Q: The target is the ribosomal silencing factor RsfS from Chloroflexota: MNQDTPTAAIARRIVEILEEHKGEDILFLDVSEQVDFTDYFIIVSATSDRMIQALADAVQDKIRDEFKLHSKLQGVSGGGWTLIDLGDIVVHIFSPERREFYDLESLWKEAKTLLRIQ

The starting binder is an antibody Fv: VH: EVQLVQSGAEVKKPGESLKISCKGSGYSAPLHGAGWVRQMPGKGLEWMGIIFDDGSDIRYSPSFQGQVTISADKSITTAYLQWSSLKASDTAMYYCARSERGIPFPYWGQGTLVTVSS VL: DIVMTQTPLSSPVTLGQPASISCRSSQSDKGLSLIARLSWLQQRPGQPPRLLIYDVSKRASGVPDRFSGSGAGTDFTLKISRVEAEDVGVYYCMQSDFLIDTFGGGTKVEIK

This is the structural model for those sequences.
């Protein structure tokens, strides 16, 4: 039986992938004390719909290749937002305008910030 | 002070087109989205859709997708709701509302009554 | 698809007494809204809706502190600690997610 990689290590790898692919303003949160459906949020900005798609593709492909984990995408076609659902990790990729509109950072201000990359 | 002023009441026949408007004023900064809400006579509120920022990102409730068109001018100072062919079942009060960062719809228009009768 | 169910449909209340309004989001075994923002609106007779509460418990600007919101998961409550004559109207919950907004069916508050 293969050993499971710790969820936090997978989340940190996702942050690296996002940074390598030019994601901006990356915020890594521990939300396990605030919600019961996941443990970690990763929030990142991208300046275009094409970049949002590129980030989502990069995370999905690399996490599948490196950890054999499959993910589901959610979001509005052309809407400046994509969500990657990995179960215990949720990644939000926003245009700057949509990030401001939803203001998830204010909603989860009591969560522990594990990492912030400008 | 922010105010949303909607165009006046309309009396129409089935099959006619209609475009109603919602003009905002008193902003110190641009608002992020303009939404439309239907209230049929004696009924509750129904979210129809929203247009963001530059008018290129528009989302519709599934119930209204393809039934109406939401649009705005370049600065989204004025938002519009449009029917190409009205039905008697479109008789309702239509409200516009504007969102603010993290606050859903703190600003509401006065409503536009649309009456469609044969 | 998310359905917001409000109870009661009508709440006659004596002036000065409390009122409590419930809103329940339909259960989803999958794809729960990851931006589950619950708001309460007030619509006085003949008037447009007015935002009372957002993000479950935050009062909008100008809303008296007799209005309070609470809840978690799928169950949410609006309370009016002491109903005044001006509180007559219909109250709606609204759940916002990153796809659509959904209104509850409304609860009418009236003075008996």
């Amino acid at each position: 039986m293969n050993q499971d990689t710790p969820t936090a290590a997978i989340a940190r790898r996702i942050v690296e992938i996002l940074e390598e692919h030019k994601g901006e303003d990356i915020l890594f949160l521990d939300v396990s004390e605030q919600v019961d459906f996941t443990d970690y949020f990763i929030i990142v900005s991208a300046t275009s719909d094409r970049m949002i798609q590129a980030l989502a593709d990069a995370v999905q492909d690399k996490i599948r290749d490196e950890f054999k984990l499959h993910s589901k995408l959610q979001g509005v076609s052309g809407g400046g937002w994509t969500l990657i659902d990995l179960g215990d990790i949720v990644v939000h990729i926003f245009s700057p305008e949509r990030r401001e509109f939803y203001d998830l950072e204010s909603l989860w201000k009591e969560a522990k910030t594990l990492l912030r990359i400008q | 002070e922010v105010q949303l002023v909607q165009s006046g009441a309309e009396v129409k026949k089935p099959g006619e087109s209609l475009k109603i408007s919602c003009k905002g004023s008193g902003y110190s900064a641009p608002l992020h989205g303009a939404g439309w809400v239907r209230q049929m006579p004696g009924k509750g509120l129904e979210w129809m859709g929203i247009i963001f920022d530059d008018g290129s990102d528009i989302r519709y409730s599934p119930s209204f997708q393809g039934q109406v068109t939401i649009s705005a001018d370049k600065s989204i100072t004025t938002a519009y709701l449009q029917w190409s062919s009205l039905k008697a079942s479109d008789t309702a009060m239509y409200y516009c509302a504007r969102s603010e960062r993290g606050i859903p719809f703190p600003y509401w228009g006065q409503g536009t009554l649309v009456t469609v009768s044969s | 698809d998310i359905v917001m169910t409000q109870t009661p449909l009508s709440s006659p209340v004596t002036l000065g007494q409390p009122a409590s309004i419930s809103c329940r989001s339909s259960q989803s075994d999958k794809g729960l809204s990851l931006i589950a923002r619950l708001s309460w609106l007030q619509q006085r007779p003949g008037q447009p809706p007015r935002l009372l509460i957002y993000d479950v418990s935050k009062r909008a600007s100008g809303v008296p502190d007799r209005f309070s919101g609470s809840g978690a998961g799928t169950d949410f409550t609006l309370k009016i600690s002491r109903v005044e004559a001006e509180d007559v109207g219909v109250y709606y919950c609204m759940q916002s997610d990153f796809l659509i907004d959904t209104f509850g069916g409304g609860t009418k508050v009236e003075i008996k």

Where does it sit?

A: It covers the target's helical stretch from Glu97 to Leu107, strand residues Trp81 and His92, and loop residue Phe37. Every structure and binding verdict here comes from computation, not experiment. HC and LC mark the antibody's heavy and light chains, each numbered sequentially; unlabelled residues belong to the target.

Q: Taking the best design so far as the parent each time, what does LC R37M do?

A: It is predicted to impair binding. LC Arg37 hydrogen-bonds to the backbone of Tyr102 and Asp103 and rests against Leu107. Methionine cannot donate those bonds, which may be why the mutant has no reliable placement.

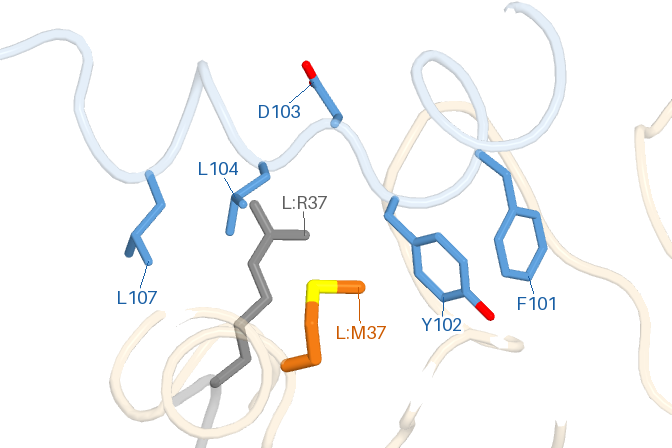
LC R37M near Tyr102, Asp103 and Leu107, with the old side chain gray, the new one orange and target residues blue. Each close-up shows one of several predicted models, with close polar atoms joined by dashes; the text counts only contacts that most of the models share.

Q: What about HC F52Q + LC L34W + LC R37V?

A: This is a poorer predicted binder. In the parent, HC Phe52 lies against Arg98 and Phe101, and LC Leu34 against Phe37 and Val90. The mutant alters both and removes the LC Arg37 donor group. Its pose is uncertain, and the effects cannot be separated.

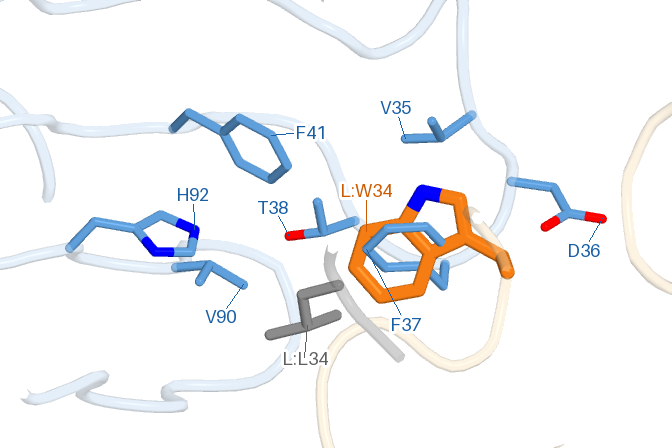
LC L34W laid onto the parent's pose, near Phe37, Phe41 and Val90.

Q: And HC L31S + LC F98E?

A: The pair is inferior by the score, with no dependable pose. HC Leu31 has no steady contact, whereas LC Phe98 meets Trp81 and Tyr102. Putting a carboxylate beside those rings is the likelier cost.

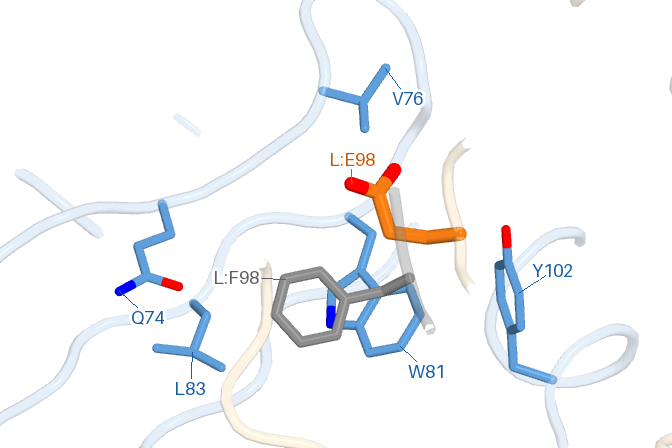
LC F98E beside Trp81, Leu83 and Tyr102.

Q: How does HC F52L + HC R101W fare?

A: It is predicted to impair binding. Leucine removes the ring facing Arg98 and Phe101, and tryptophan cannot keep HC Arg101's salt bridge to Asp103. Either could matter, but the mutant's contacts are unresolved.

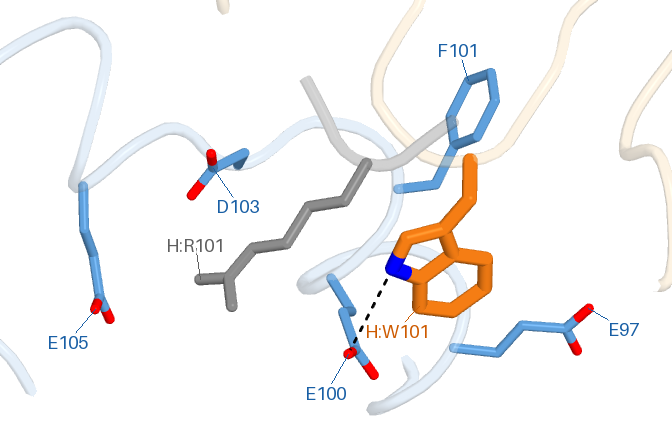
HC R101W near Glu100, Phe101 and Asp103.

Q: What happens with LC D97N?

A: Predicted binding is about unchanged, so the parent stays. LC Asp97 only grazes Tyr102, and asparagine only grazes Trp81, suggesting that this charge contributes little.

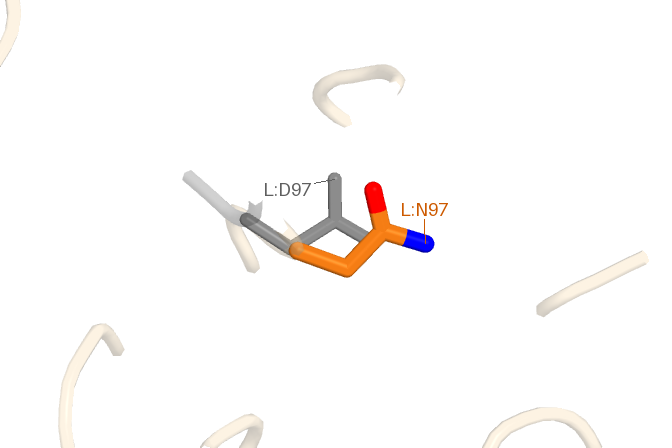
LC D97N, with no target residue close enough to draw.

Q: And HC D53Y + HC G102A + LC D55E?

A: That makes a poorer predicted binder, without a trustworthy pose. In the parent, HC Asp53 touches Glu97, LC Asp55 touches Leu107, and HC Gly102 shares a backbone hydrogen bond with Phe101. An added methyl might disturb that close approach, though all three residues grow.

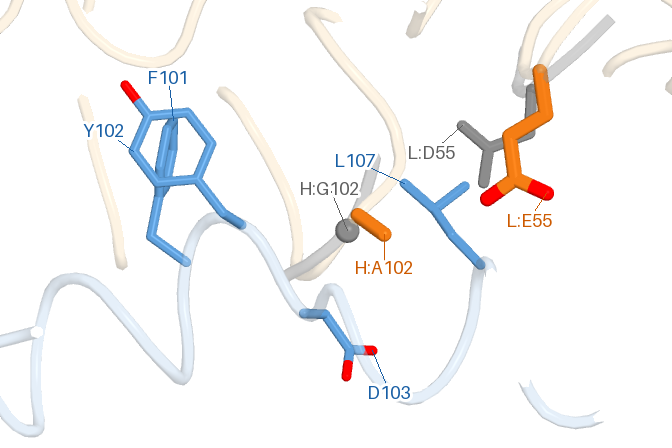
HC G102A + LC D55E near Phe101, Asp103 and Leu107.

Q: What does HC L31S + LC K30V + LC S33R do?

A: It is predicted to improve binding and becomes the parent. None of the replaced residues has a steady contact. Now LC Arg33 forms a salt bridge with Asp85 and a hydrogen bond to the Phe37 backbone, LC Val30 brushes Gln74, and HC Ser31 stays free. Elsewhere, HC Arg101 gains a salt bridge to Glu100, while LC Leu34 leaves Phe37 and Val90. The new charge pairs plausibly help, but no substitution is isolated.

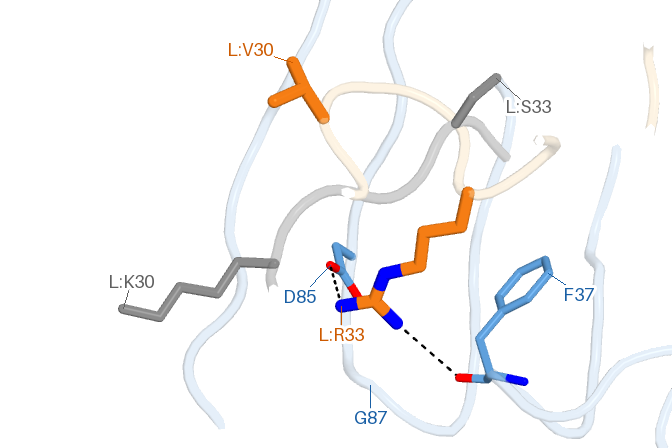
LC S33R + LC K30V near Phe37 and Asp85.

Q: How about HC F52V + HC S56A?

A: This mutant is inferior by the score and cannot be placed with confidence. HC Ser56 only skims Gly78, so losing the broad face of HC Phe52 against Arg98 and Phe101 seems the stronger explanation.

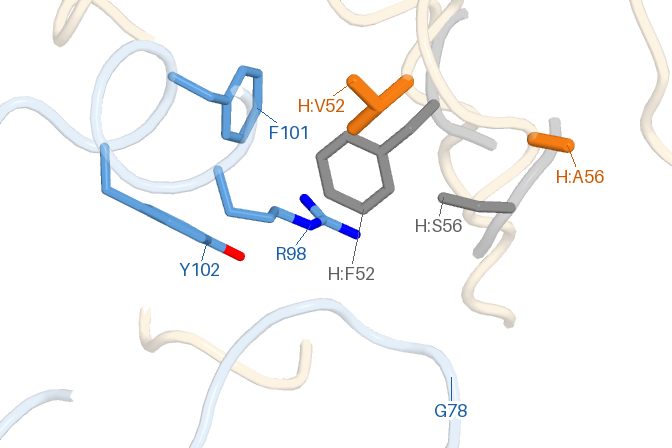
HC F52V + HC S56A near Gly78, Arg98 and Phe101.

Q: And HC R59L + HC G102I + LC F98N?

A: It is a far poorer predicted binder. HC Arg59 hydrogen-bonds to Tyr102 and the Gly79 backbone, which leucine cannot do. Isoleucine may crowd the backbone bond to Phe101, and asparagine replaces a ring nestled among Trp81, His92, Phe94, Tyr102 and Leu104. No clear pose emerges to distinguish these costs.

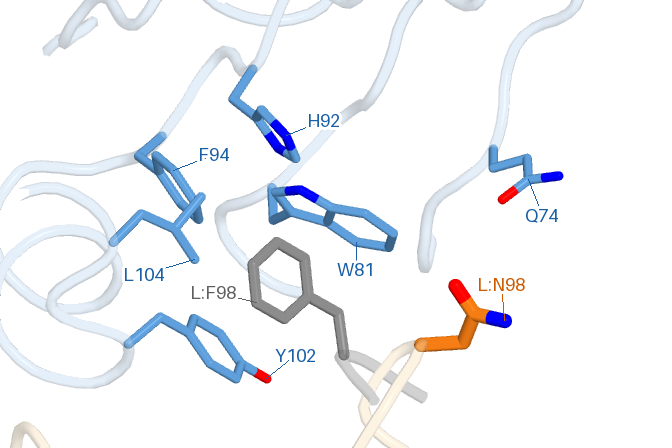
LC F98N laid onto the parent's pose, among Trp81, Phe94 and Tyr102.

Q: What comes of HC G33D + LC L32S + LC D97E?

A: The combination is predicted to impair binding severely, and its placement is uncertain. The original contacts are all faint: HC Gly33 with Phe101, LC Leu32 with Phe37, Gln74 and Leu83, and LC Asp97 with Tyr102. They hardly explain the drop, though aspartate may fit badly against Phe101.

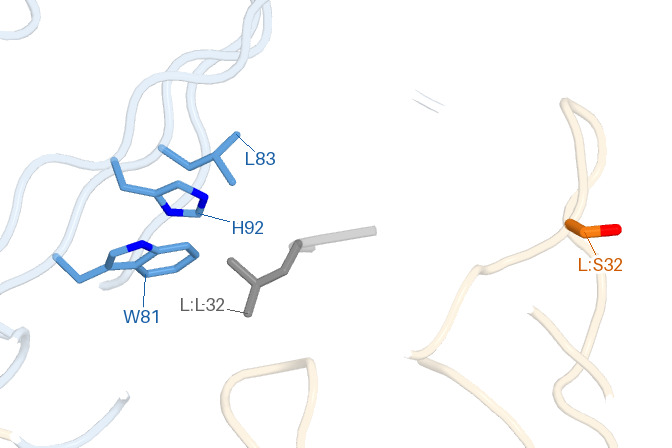
LC L32S laid onto the parent's pose, near Trp81, Leu83 and His92.

Q: What about HC G33A?

A: It is superior by the score and is carried forward. Where glycine scarcely reaches Phe101, alanine sits against it. This single substitution earns the credit, probably because its methyl fills a small gap beside the ring.

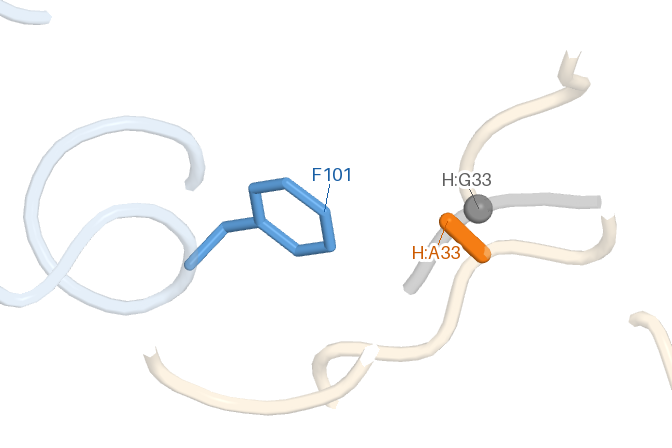
HC G33A beside Phe101.

Q: And LC V30P + LC D97T?

A: This better predicted binder becomes the parent. LC Val30 brushes Gln74, whereas proline rests on Phe37; LC Thr97 grazes Tyr102, where aspartate now has no steady contact. The pose also shifts: LC Asp29 hydrogen-bonds to Gln74 but approaches the like-charged Asp85, LC Leu34 regains Phe37, and LC Arg33 loses its backbone bond there. The gain may reflect this wider rearrangement.

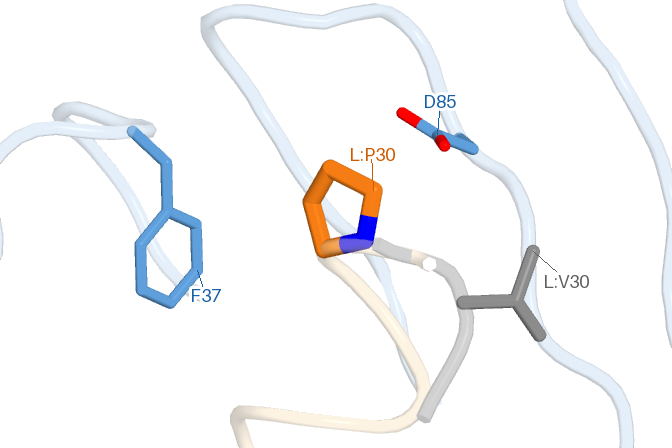
LC V30P near Phe37 and Asp85, with the old binder laid onto the new pose.

Q: How does LC I35V + LC F98E do?

A: By the score, it is far inferior. LC Ile35 contacts Trp81, His92 and Leu104; valine keeps Leu104 but otherwise meets Phe41 and Trp108. LC Glu98 retains Trp81 and Tyr102 but loses Phe94, and likely pays for shedding water among aromatic rings. A gained salt bridge between LC Arg33 and Asp85 does not compensate.

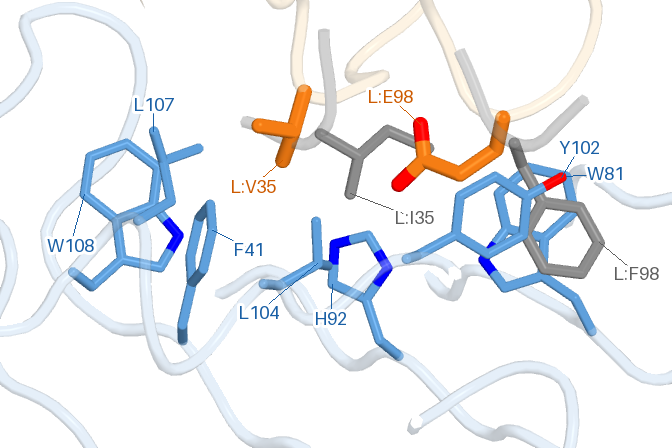
LC F98E + LC I35V near Trp81, Tyr102, Leu104 and Trp108.

Q: What of HC R101K + LC R33S + LC F98P?

A: It is roughly level by the score, so the parent is kept. Lysine preserves the contacts with Glu100 and Asp103, and serine the one with Phe37. Proline loses Phe94 and the backbone bond to Tyr102, yet still lies against Trp81 and Tyr102. An aromatic ring seems dispensable here if the replacement is nonpolar, at least in this combination.

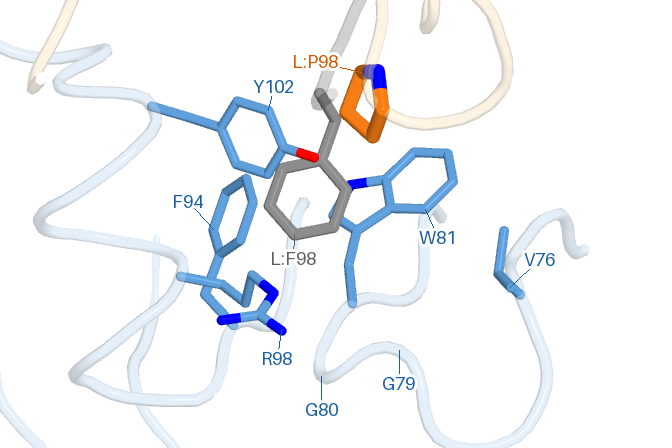
LC F98P near Trp81, Phe94 and Tyr102.

Q: And HC H32G + LC P30V + LC G31A?

A: Together they are predicted to improve binding, giving a new parent. LC Ala31 settles against Leu83 and Asp85, which glycine only skims. LC Val30 keeps proline's Phe37 contact, and HC position 32 grazes Phe101 either way. HC Pro30 gains Glu100, while HC Asp57 and HC Arg101 lose packing. The added methyl is a plausible contributor, though not isolated.

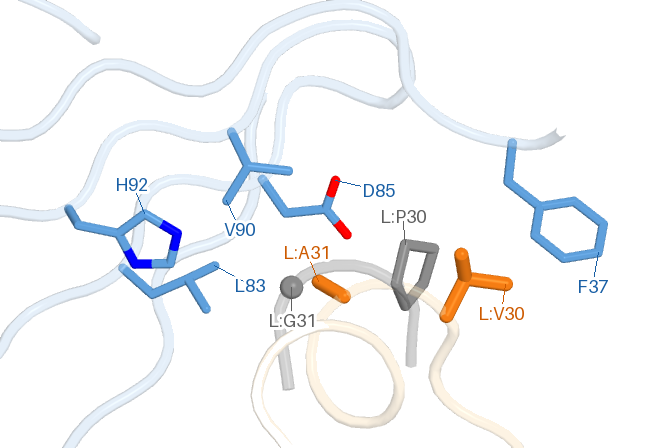
LC G31A + LC P30V near Phe37, Leu83 and Asp85.

Q: What does LC F98E do alone?

A: It yields a far poorer predicted binder. Phenylalanine now contacts Gly75 and Trp81; glutamate contacts Trp81 and Tyr102 and adds a backbone hydrogen bond to the latter. However, LC Ala31 loses its packing and LC Asp29 its bond to Gln74. Charge beside Trp81 appears costly despite new hydrogen bonds.

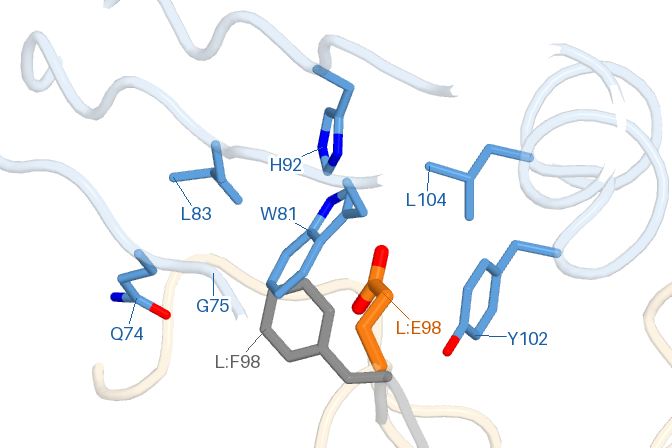
LC F98E near Gly75, Trp81 and Tyr102.

Q: Which design is best overall?

A: The one carrying HC L31S + HC H32G + HC G33A + LC K30V + LC G31A + LC S33R + LC D97T. It is a far better predicted binder than the start, with a moderately confident interface: VH: EVQLVQSGAEVKKPGESLKISCKGSGYSAPSGAAGWVRQMPGKGLEWMGIIFDDGSDIRYSPSFQGQVTISADKSITTAYLQWSSLKASDTAMYYCARSERGIPFPYWGQGTLVTVSS VL: DIVMTQTPLSSPVTLGQPASISCRSSQSDVALRLIARLSWLQQRPGQPPRLLIYDVSKRASGVPDRFSGSGAGTDFTLKISRVEAEDVGVYYCMQSTFLIDTFGGGTKVEIK

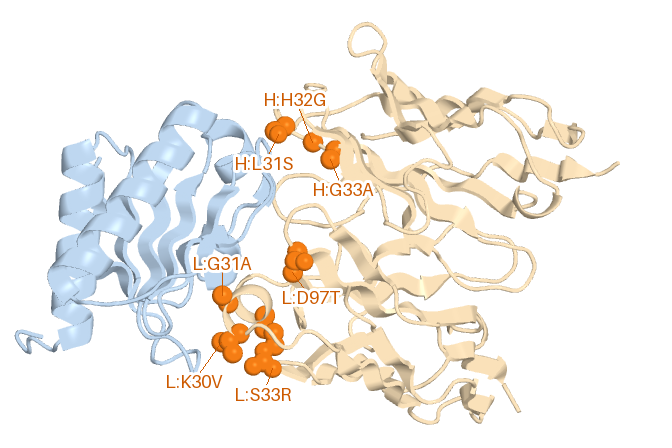
The final complex, with the target pale blue, the binder pale orange and side chains that differ from the start as orange spheres.

Q: What does this target want from a binder?

A: The predictions favor close nonpolar packing. Around Phe101, that means an aromatic HC Phe52, a small HC Ala33 and the backbone bond from HC Gly102. Across Trp81, Leu83 and Phe37, it means LC Phe98, LC Ile35, LC Ala31 and LC Val30. They also favor LC Arg37 as a hydrogen-bond donor to the target backbone.

Single substitutions argue against glutamate at LC 98 and methionine at LC 37. Less certainly, since the evidence comes from combinations, the predictions disfavor shrinking HC Phe52, enlarging HC Gly102 or placing an acid at HC 33.